# Fitting a nanobody to a charged surface of TrmB

This site on TrmB, an archaeal sugar-specific transcriptional regulator, mixes arginines and lysines with aspartates, a tyrosine and a leucine. A binder must compensate for stripping water from charges of both signs while also fitting the nonpolar groups among them.

Target sequence: MGEDRERNEGGRFEPEHTDEDVLNAVRGHEPAGTKEVADELGIARQSADYRLRRLLDEGRVSKKKVGNSLVWSTEED

Starting nanobody: QVQLQESGGGLVQAGGSLRLSCAVSGITFSSTDFYWYRQAPGKQRELVAIISDDGGTFYADSAKGRFTISRDNTKNTVYLQMDNLKPEDTAVYYCNAETGTEEYWGQGTQVTVSS

In silico complex, binder last:
Amino acid sequence: MGEDRERNEGGRFEPEHTDEDVLNAVRGHEPAGTKEVADELGIARQSADYRLRRLLDEGRVSKKKVGNSLVWSTEED
Amino acid sequence: QVQLQESGGGLVQAGGSLRLSCAVSGITFSSTDFYWYRQAPGKQRELVAIISDDGGTFYADSAKGRFTISRDNTKNTVYLQMDNLKPEDTAVYYCNAETGTEEYWGQGTQVTVSS
Repeated sequence: MGEDRERNEGGRFEPEHTDEDVLNAVRGHEPAGTKEVADELGIARQSADYRLRRLLDEGRVSKKKVGNSLVWSTEED
Repeated sequence: QVQLQESGGGLVQAGGSLRLSCAVSGITFSSTDFYWYRQAPGKQRELVAIISDDGGTFYADSAKGRFTISRDNTKNTVYLQMDNLKPEDTAVYYCNAETGTEEYWGQGTQVTVSS
């Protein structure tokens, strides 16, 4: 809840999550909601949303409507 | 139909400020997440800032401390306040909305920062 590290200026205090950590969170819930990814990583929903949209632009995830929800999938089989 | 109309772009000297507006119609504004993207010539588009329906914000490293995203639910308008502008901020800026069922883009507004 208050563990999000975006406000920290201590160099190595950036969120410890790599892009692979984000992708693993997606795989673990696939098709994954943004909040599910955020909750697994312990970050705010908008922080996960940012990371996922960066990966989308790089072609490493896709987004899709399932029912009335936006979900994420990795681009790997 | 949904419309996102950006305005407020233009030419500004380095160190100056601009405020972009995105006027929104045709969707339930208060339950929608909004995004500012930018794209400079010859570059991939870049996500600059997020504002969620509950007012939570997130900024790209390139924007932190200089740009502020905000929303006014009474005017159905999203803003991007851009301060201490640099030539590297020159780009077309796009407003983007994600409703969970549909995604909408504005036509963009040009920002040009001269040195």

All structures and effects on binding described here come from computation, not experiment. Numbering is sequential along each chain and follows no antibody scheme. Each variant derives from the parent, the best design so far, and every replacement is in the binder.

## 1. D33N/F58A/T101I

Asp33 in CDR1 forms a salt bridge with target Arg45, and Phe58 in CDR2 lies against target Glu6, Gln46, Ser47 and Tyr50. Thr101 in CDR3 grazes target Lys65 and Asn68. The variant is predicted to bind more weakly and is dropped.

Asn33 loses the bridge, Ala58 retains only Gln46, and binder Glu103 loses its pairing with target Arg53. These losses probably outweigh new hydrogen bonds, including one from the Ile101 backbone to Lys65.

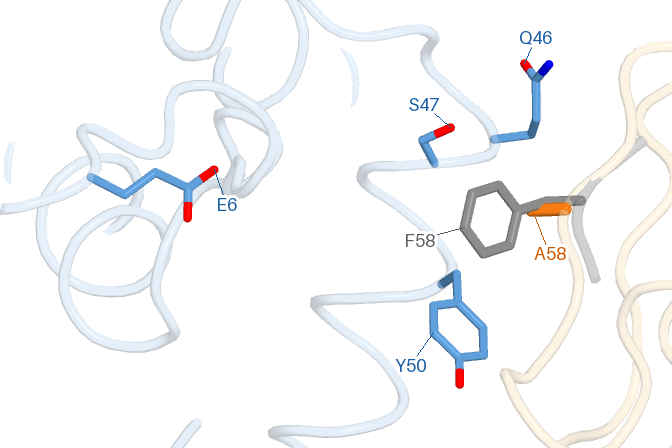
F58A beside target Glu6, Gln46, Ser47 and Tyr50, with the old side chain gray, the new orange and target residues blue. Only one of the repeated predictions is pictured each time, with dashes for its possible hydrogen bonds; only those that persist from model to model count as bonds in the text.

## 2. G100N

Gly100 in CDR3 makes only glancing contact with target Lys65, Asn68 and Ser69. With asparagine, the design is predicted to bind more tightly and becomes the parent. Asn100 rests against Asn68, probably supplying contact that glycine, lacking a side chain, cannot.

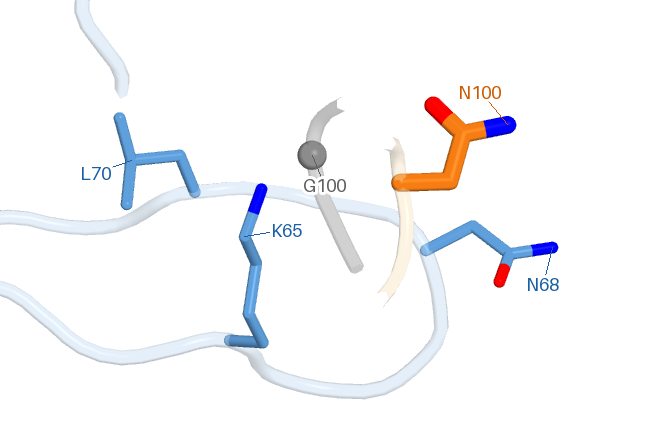
G100N with target Lys65, Asn68 and Leu70.

## 3. N100E

Glutamate replaces the asparagine lying against target Asn68. Predicted binding is essentially unchanged, so Asn100 stays. Glu100 makes the same contact, suggesting that packing matters more here than charge.

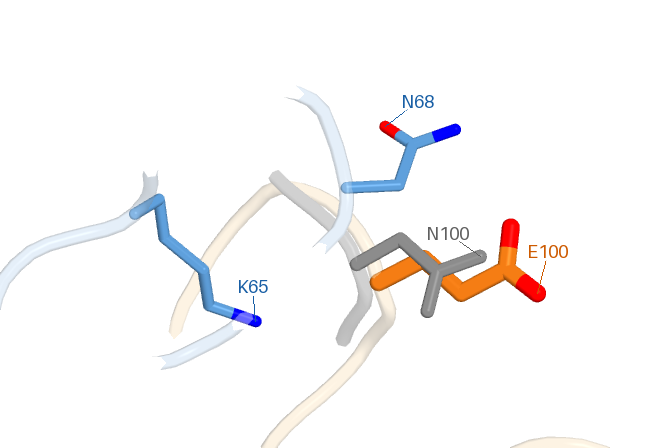
N100E with target Lys65 and Asn68.

## 4. D33G/Y35F/S52A

Asp33 pairs with target Arg45, which Ser52 in CDR2 only brushes. Tyr35 in CDR1 lies against target Asp49 and Arg53 and hydrogen-bonds to both. This variant is predicted to bind far more weakly and is discarded.

No reliable binding geometry emerges. Losing both the carboxylate and the tyrosine hydroxyl is a plausible cause, but the replacements cannot be judged separately.

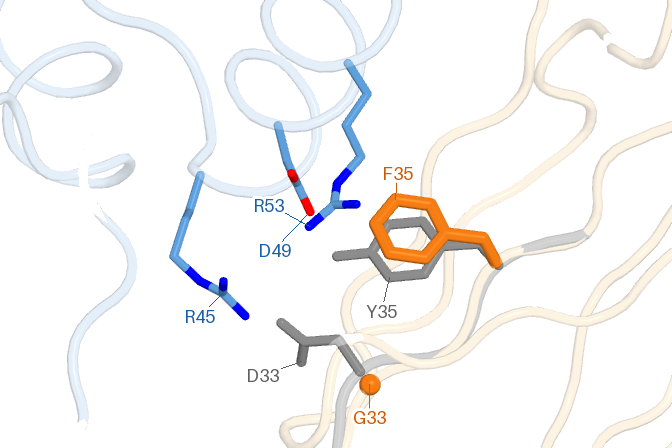
Y35F/D33G overlaid on the parent's pose, with target Arg45, Asp49 and Arg53.

## 5. I50V/T101I

Ile50 in CDR2 contacts target Asp49 and Tyr50, while Thr101 skims target Lys65 and Asn68. The pair is predicted to tighten binding, and both replacements are carried forward.

Val50 keeps only Tyr50, Ile101 hardly reaches Lys65, and binder Glu98 gains packing against target Arg53. These modest changes do not clearly explain the gain.

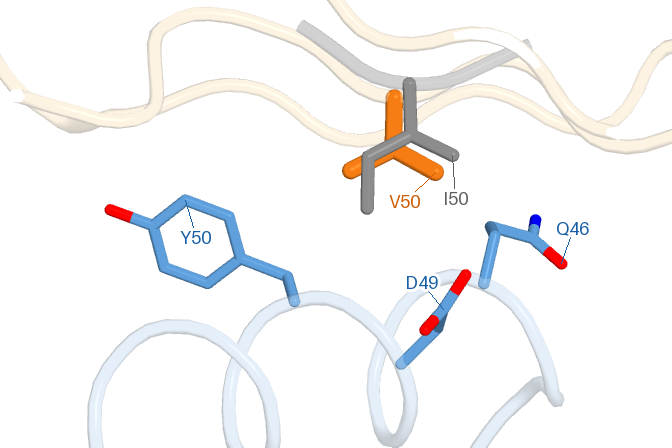
I50V with target Gln46, Asp49 and Tyr50.

## 6. T32S/S52H/N96S

Thr32 in CDR1 has no persistent target contact. Ser52 lightly touches target Arg45 and Gln46, as Asn96 in CDR3 does target Arg53. Predicted to bind more tightly, this variant becomes the parent.

His52 fits against Arg45, Gln46 and Asp49 of the target, hydrogen-bonding to both charged residues. Neither new serine makes steady contact, and binder Glu103 loses its bridge to Arg53. Histidine can both donate and accept hydrogen bonds, making it the likeliest contributor, although its effect is not isolated.

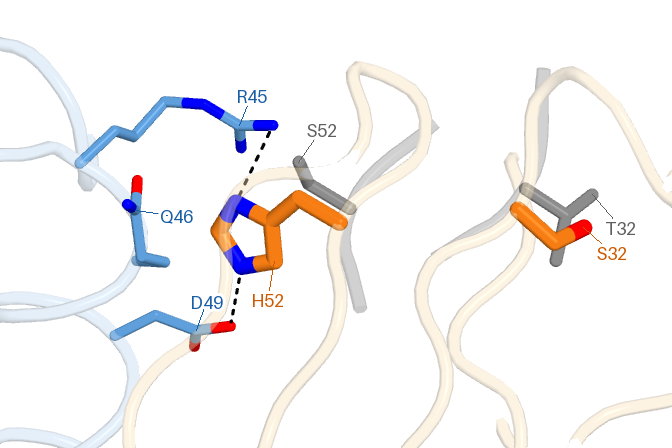
S52H/T32S with target Arg45, Gln46 and Asp49.

## 7. D33K/E103Q

Asp33 bridges to target Arg45 but sits near the like charge of target Asp49; Glu103 in CDR3 pairs with target Lys63. Much weaker binding is predicted, and the parent stands.

Lys33 pairs with Asp49 and Gln103 hydrogen-bonds to target Arg53, but the pose shifts. Binder Tyr35 leaves Asp49, and the binder's own framework Arg45 loses its bridge to target Asp57. The new contacts apparently cannot repay this disruption.

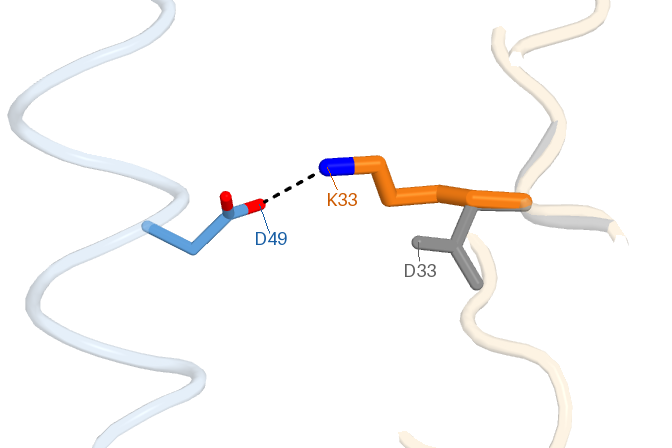
D33K with target Asp49, the parent overlaid on the new pose.

## 8. H52K/E98M

His52 hydrogen-bonds to target Arg45 and Asp49. In this parent, Glu98 in CDR3 forms salt bridges with target Arg53, Lys63 and Lys65 and leans on Leu70. The variant is predicted to bind far more weakly and is set aside.

In a shifted pose, Lys52 pairs with Asp49 but lies near the positive Arg45, while Met98 keeps only Leu70. Either replacement could be responsible, though the lost glutamate bridges seem the likelier cause.

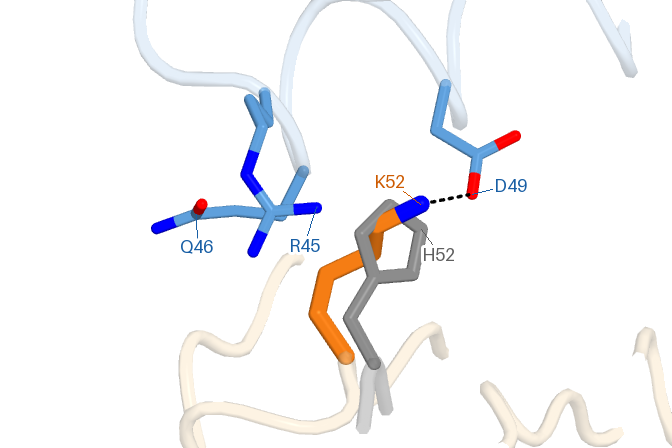
H52K with target Arg45, Gln46 and Asp49.

## 9. E98M

Here the only change is to Glu98, the partner of target Arg53, Lys63 and Lys65. Predicted binding weakens sharply, so glutamate stays.

Met98 touches target Leu70 but forms no salt bridges. Binder Thr99 also loses its backbone hydrogen bond to Lys65, and Asn100 parts from target Asn68. The carboxylate may therefore both offset positive charge and position the loop.

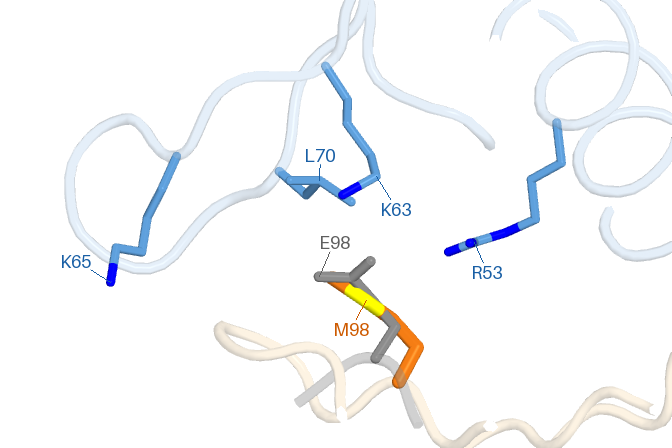
E98M with target Arg53, Lys63, Lys65 and Leu70.

## 10. D53Y/T57Q

In CDR2, Asp53 bridges to target Arg45 and Thr57 grazes target Gln46. The variant is predicted to bind about as tightly as the parent, which is retained.

Tyr53 and Gln57 only brush those respective partners. The lost bridge appears dispensable, perhaps because binder Asp33 and His52 also engage Arg45.

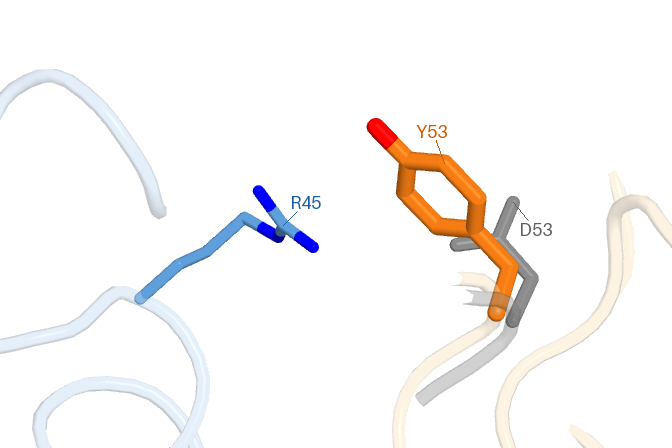
D53Y with target Arg45.

## 11. E98F

Phenylalanine replaces Glu98 amid target Arg53, Lys63, Lys65 and Leu70. This design is predicted to bind far more weakly and is not kept. The ring contacts Leu70, but nonpolar bulk seems no substitute for the salt bridges.

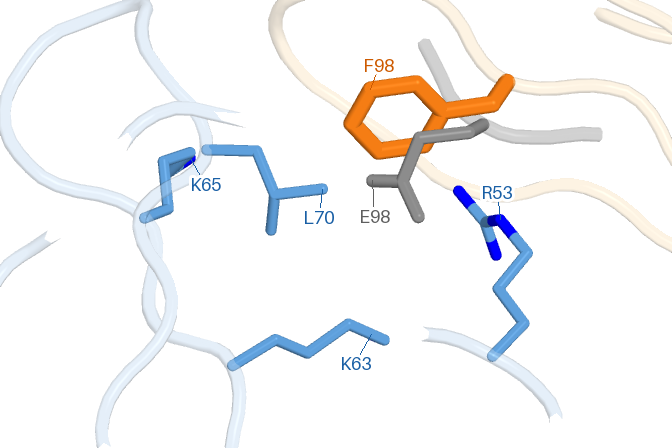
E98F with target Arg53, Lys63, Lys65 and Leu70.

## 12. H52K

His52, hydrogen-bonded to target Arg45 and Asp49, becomes lysine with no accompanying replacement. Little change in binding is predicted, and histidine remains.

Lys52 lies against target Gln46 and bridges to Asp49, possibly offsetting repulsion from Arg45, which now pairs with binder Asp54 instead of Asp33. This tolerance points to E98M as the main liability in variant 8.

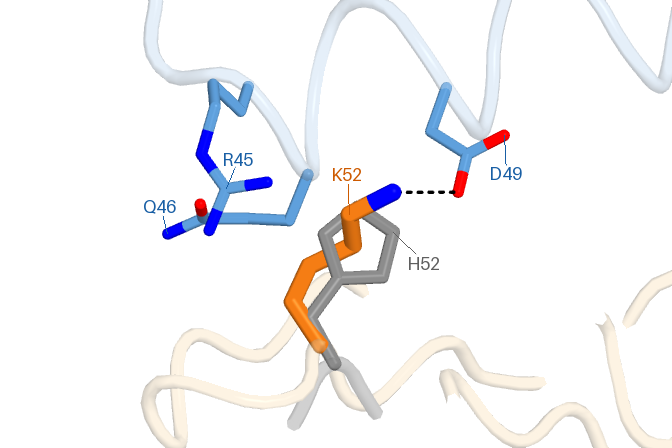
H52K with target Arg45, Gln46 and Asp49.

## 13. Y35N/T99N

Tyr35 spans target Asp49 and Arg53, while the Thr99 backbone in CDR3 hydrogen-bonds to target Lys65. The prediction is for far weaker binding, leaving the parent in place.

The complex cannot be modelled with confidence. Asparagine is probably too short to reproduce the tyrosine's contacts, although T99N may also contribute.

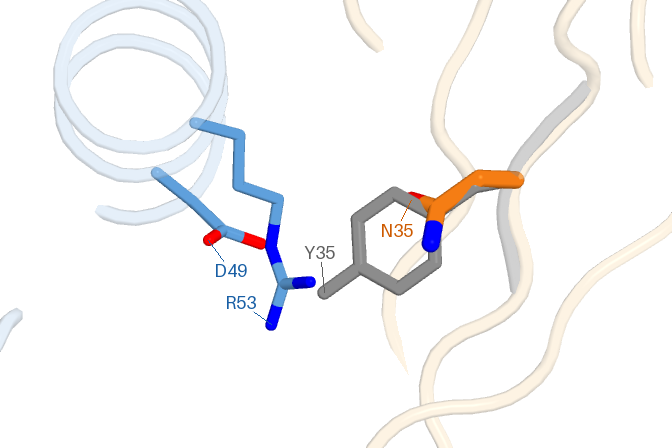
Y35N overlaid on the parent's pose, with target Asp49 and Arg53.

## 14. E98R

Arginine reverses the charge that Glu98 presents to target Arg53, Lys63 and Lys65. The variant is predicted to bind much more weakly and is rejected. No dependable pose is found, but repulsion probably compounds the loss of salt bridges seen with methionine and phenylalanine.

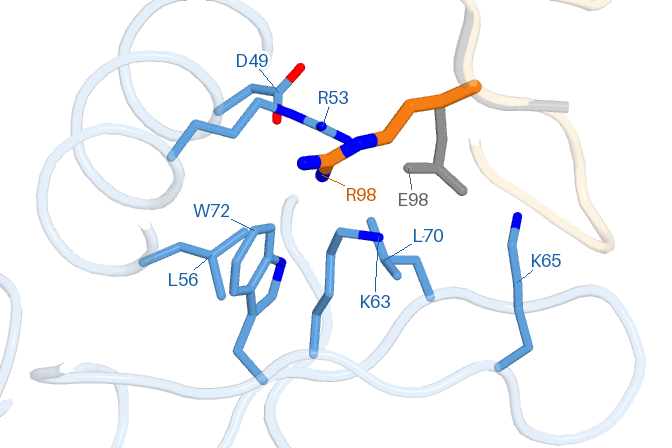
E98R overlaid on the parent's pose, with target residues including Arg53, Lys63, Lys65 and Leu70.

## 15. G56V/T57V

Gly56 and Thr57 in CDR2 each skim target Gln46. With two valines, predicted binding is far weaker, and neither is adopted.

The binder's placement becomes uncertain, and the slight original contacts do not explain why. Branched valine may crowd the interface or disfavor a turn that glycine allows.

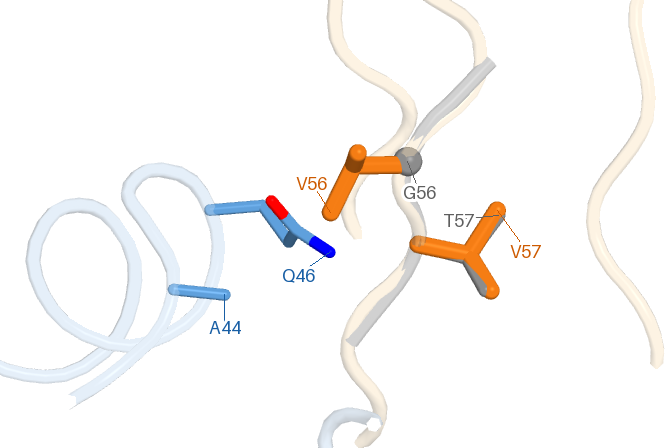
G56V/T57V overlaid on the parent's pose, with target Ala44 and Gln46.

## 16. N100P/E103L

Asn100 rests on target Asn68, and Glu103 pairs with target Lys63. This combination is predicted to bind far more weakly and is dropped.

Both new residues make only marginal contact, and target Lys65 loses its bridge to binder Glu98 and its hydrogen bond to Thr99. Proline may distort CDR3, while leucine removes a complementary charge.

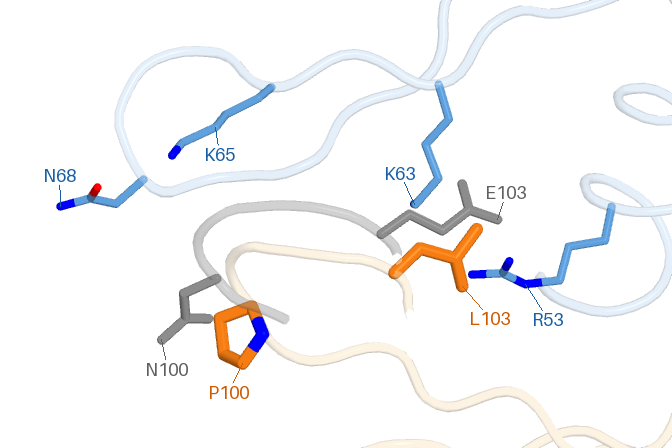
N100P/E103L with target Arg53, Lys63, Lys65 and Asn68.

## 17. Y35D/N100D

Aspartates replace Tyr35, which bonds to target Asp49 and Arg53, and Asn100, which contacts target Asn68. Far weaker binding is predicted, so the parent is kept.

No trustworthy pose results. Since position 100 tolerates glutamate, suspicion falls on Asp35, which lacks the ring and may repel Asp49.

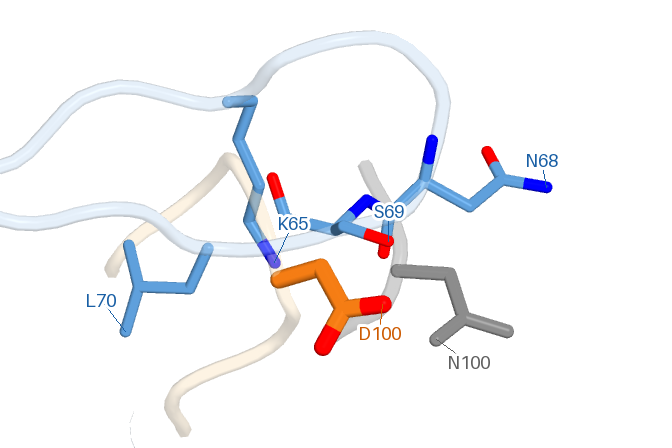
N100D overlaid on the parent's pose, with target Lys65, Asn68, Ser69 and Leu70.

## The resulting design and the site's preferences

The best design is variant 6, which carries T32S/I50V/S52H/N96S/G100N/T101I. It is predicted to bind far more tightly than the starting nanobody, with a confidently modelled interface.

Final sequence: QVQLQESGGGLVQAGGSLRLSCAVSGITFSSSDFYWYRQAPGKQRELVAVIHDDGGTFYADSAKGRFTISRDNTKNTVYLQMDNLKPEDTAVYYCSAETNIEEYWGQGTQVTVSS

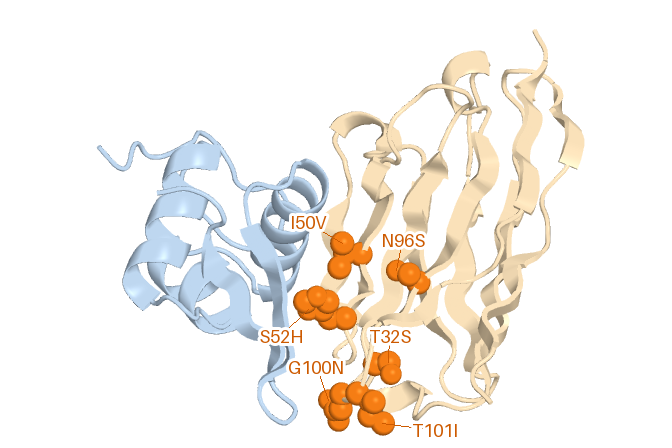
The final complex, with the target pale blue, the binder pale orange and side chains that differ from the start as orange spheres.

The predictions most clearly favor glutamate at binder position 98, facing target Arg53, Lys63 and Lys65. They also favor a side chain at 100 that reaches target Asn68, whether asparagine or glutamate, and histidine or lysine at 52 to engage target Asp49.

Combined replacements give less direct support for keeping Tyr35 across target Asp49 and Arg53, acids at 33 and 103, and Phe58, which joins binder Leu47, Val50 and Ala60 around target Tyr50. The predictions argue against nonpolar or positive residues at 98 and, less certainly, against losing the ring or hydroxyl at 35 or constraining the loops with valine at 56 or proline at 100.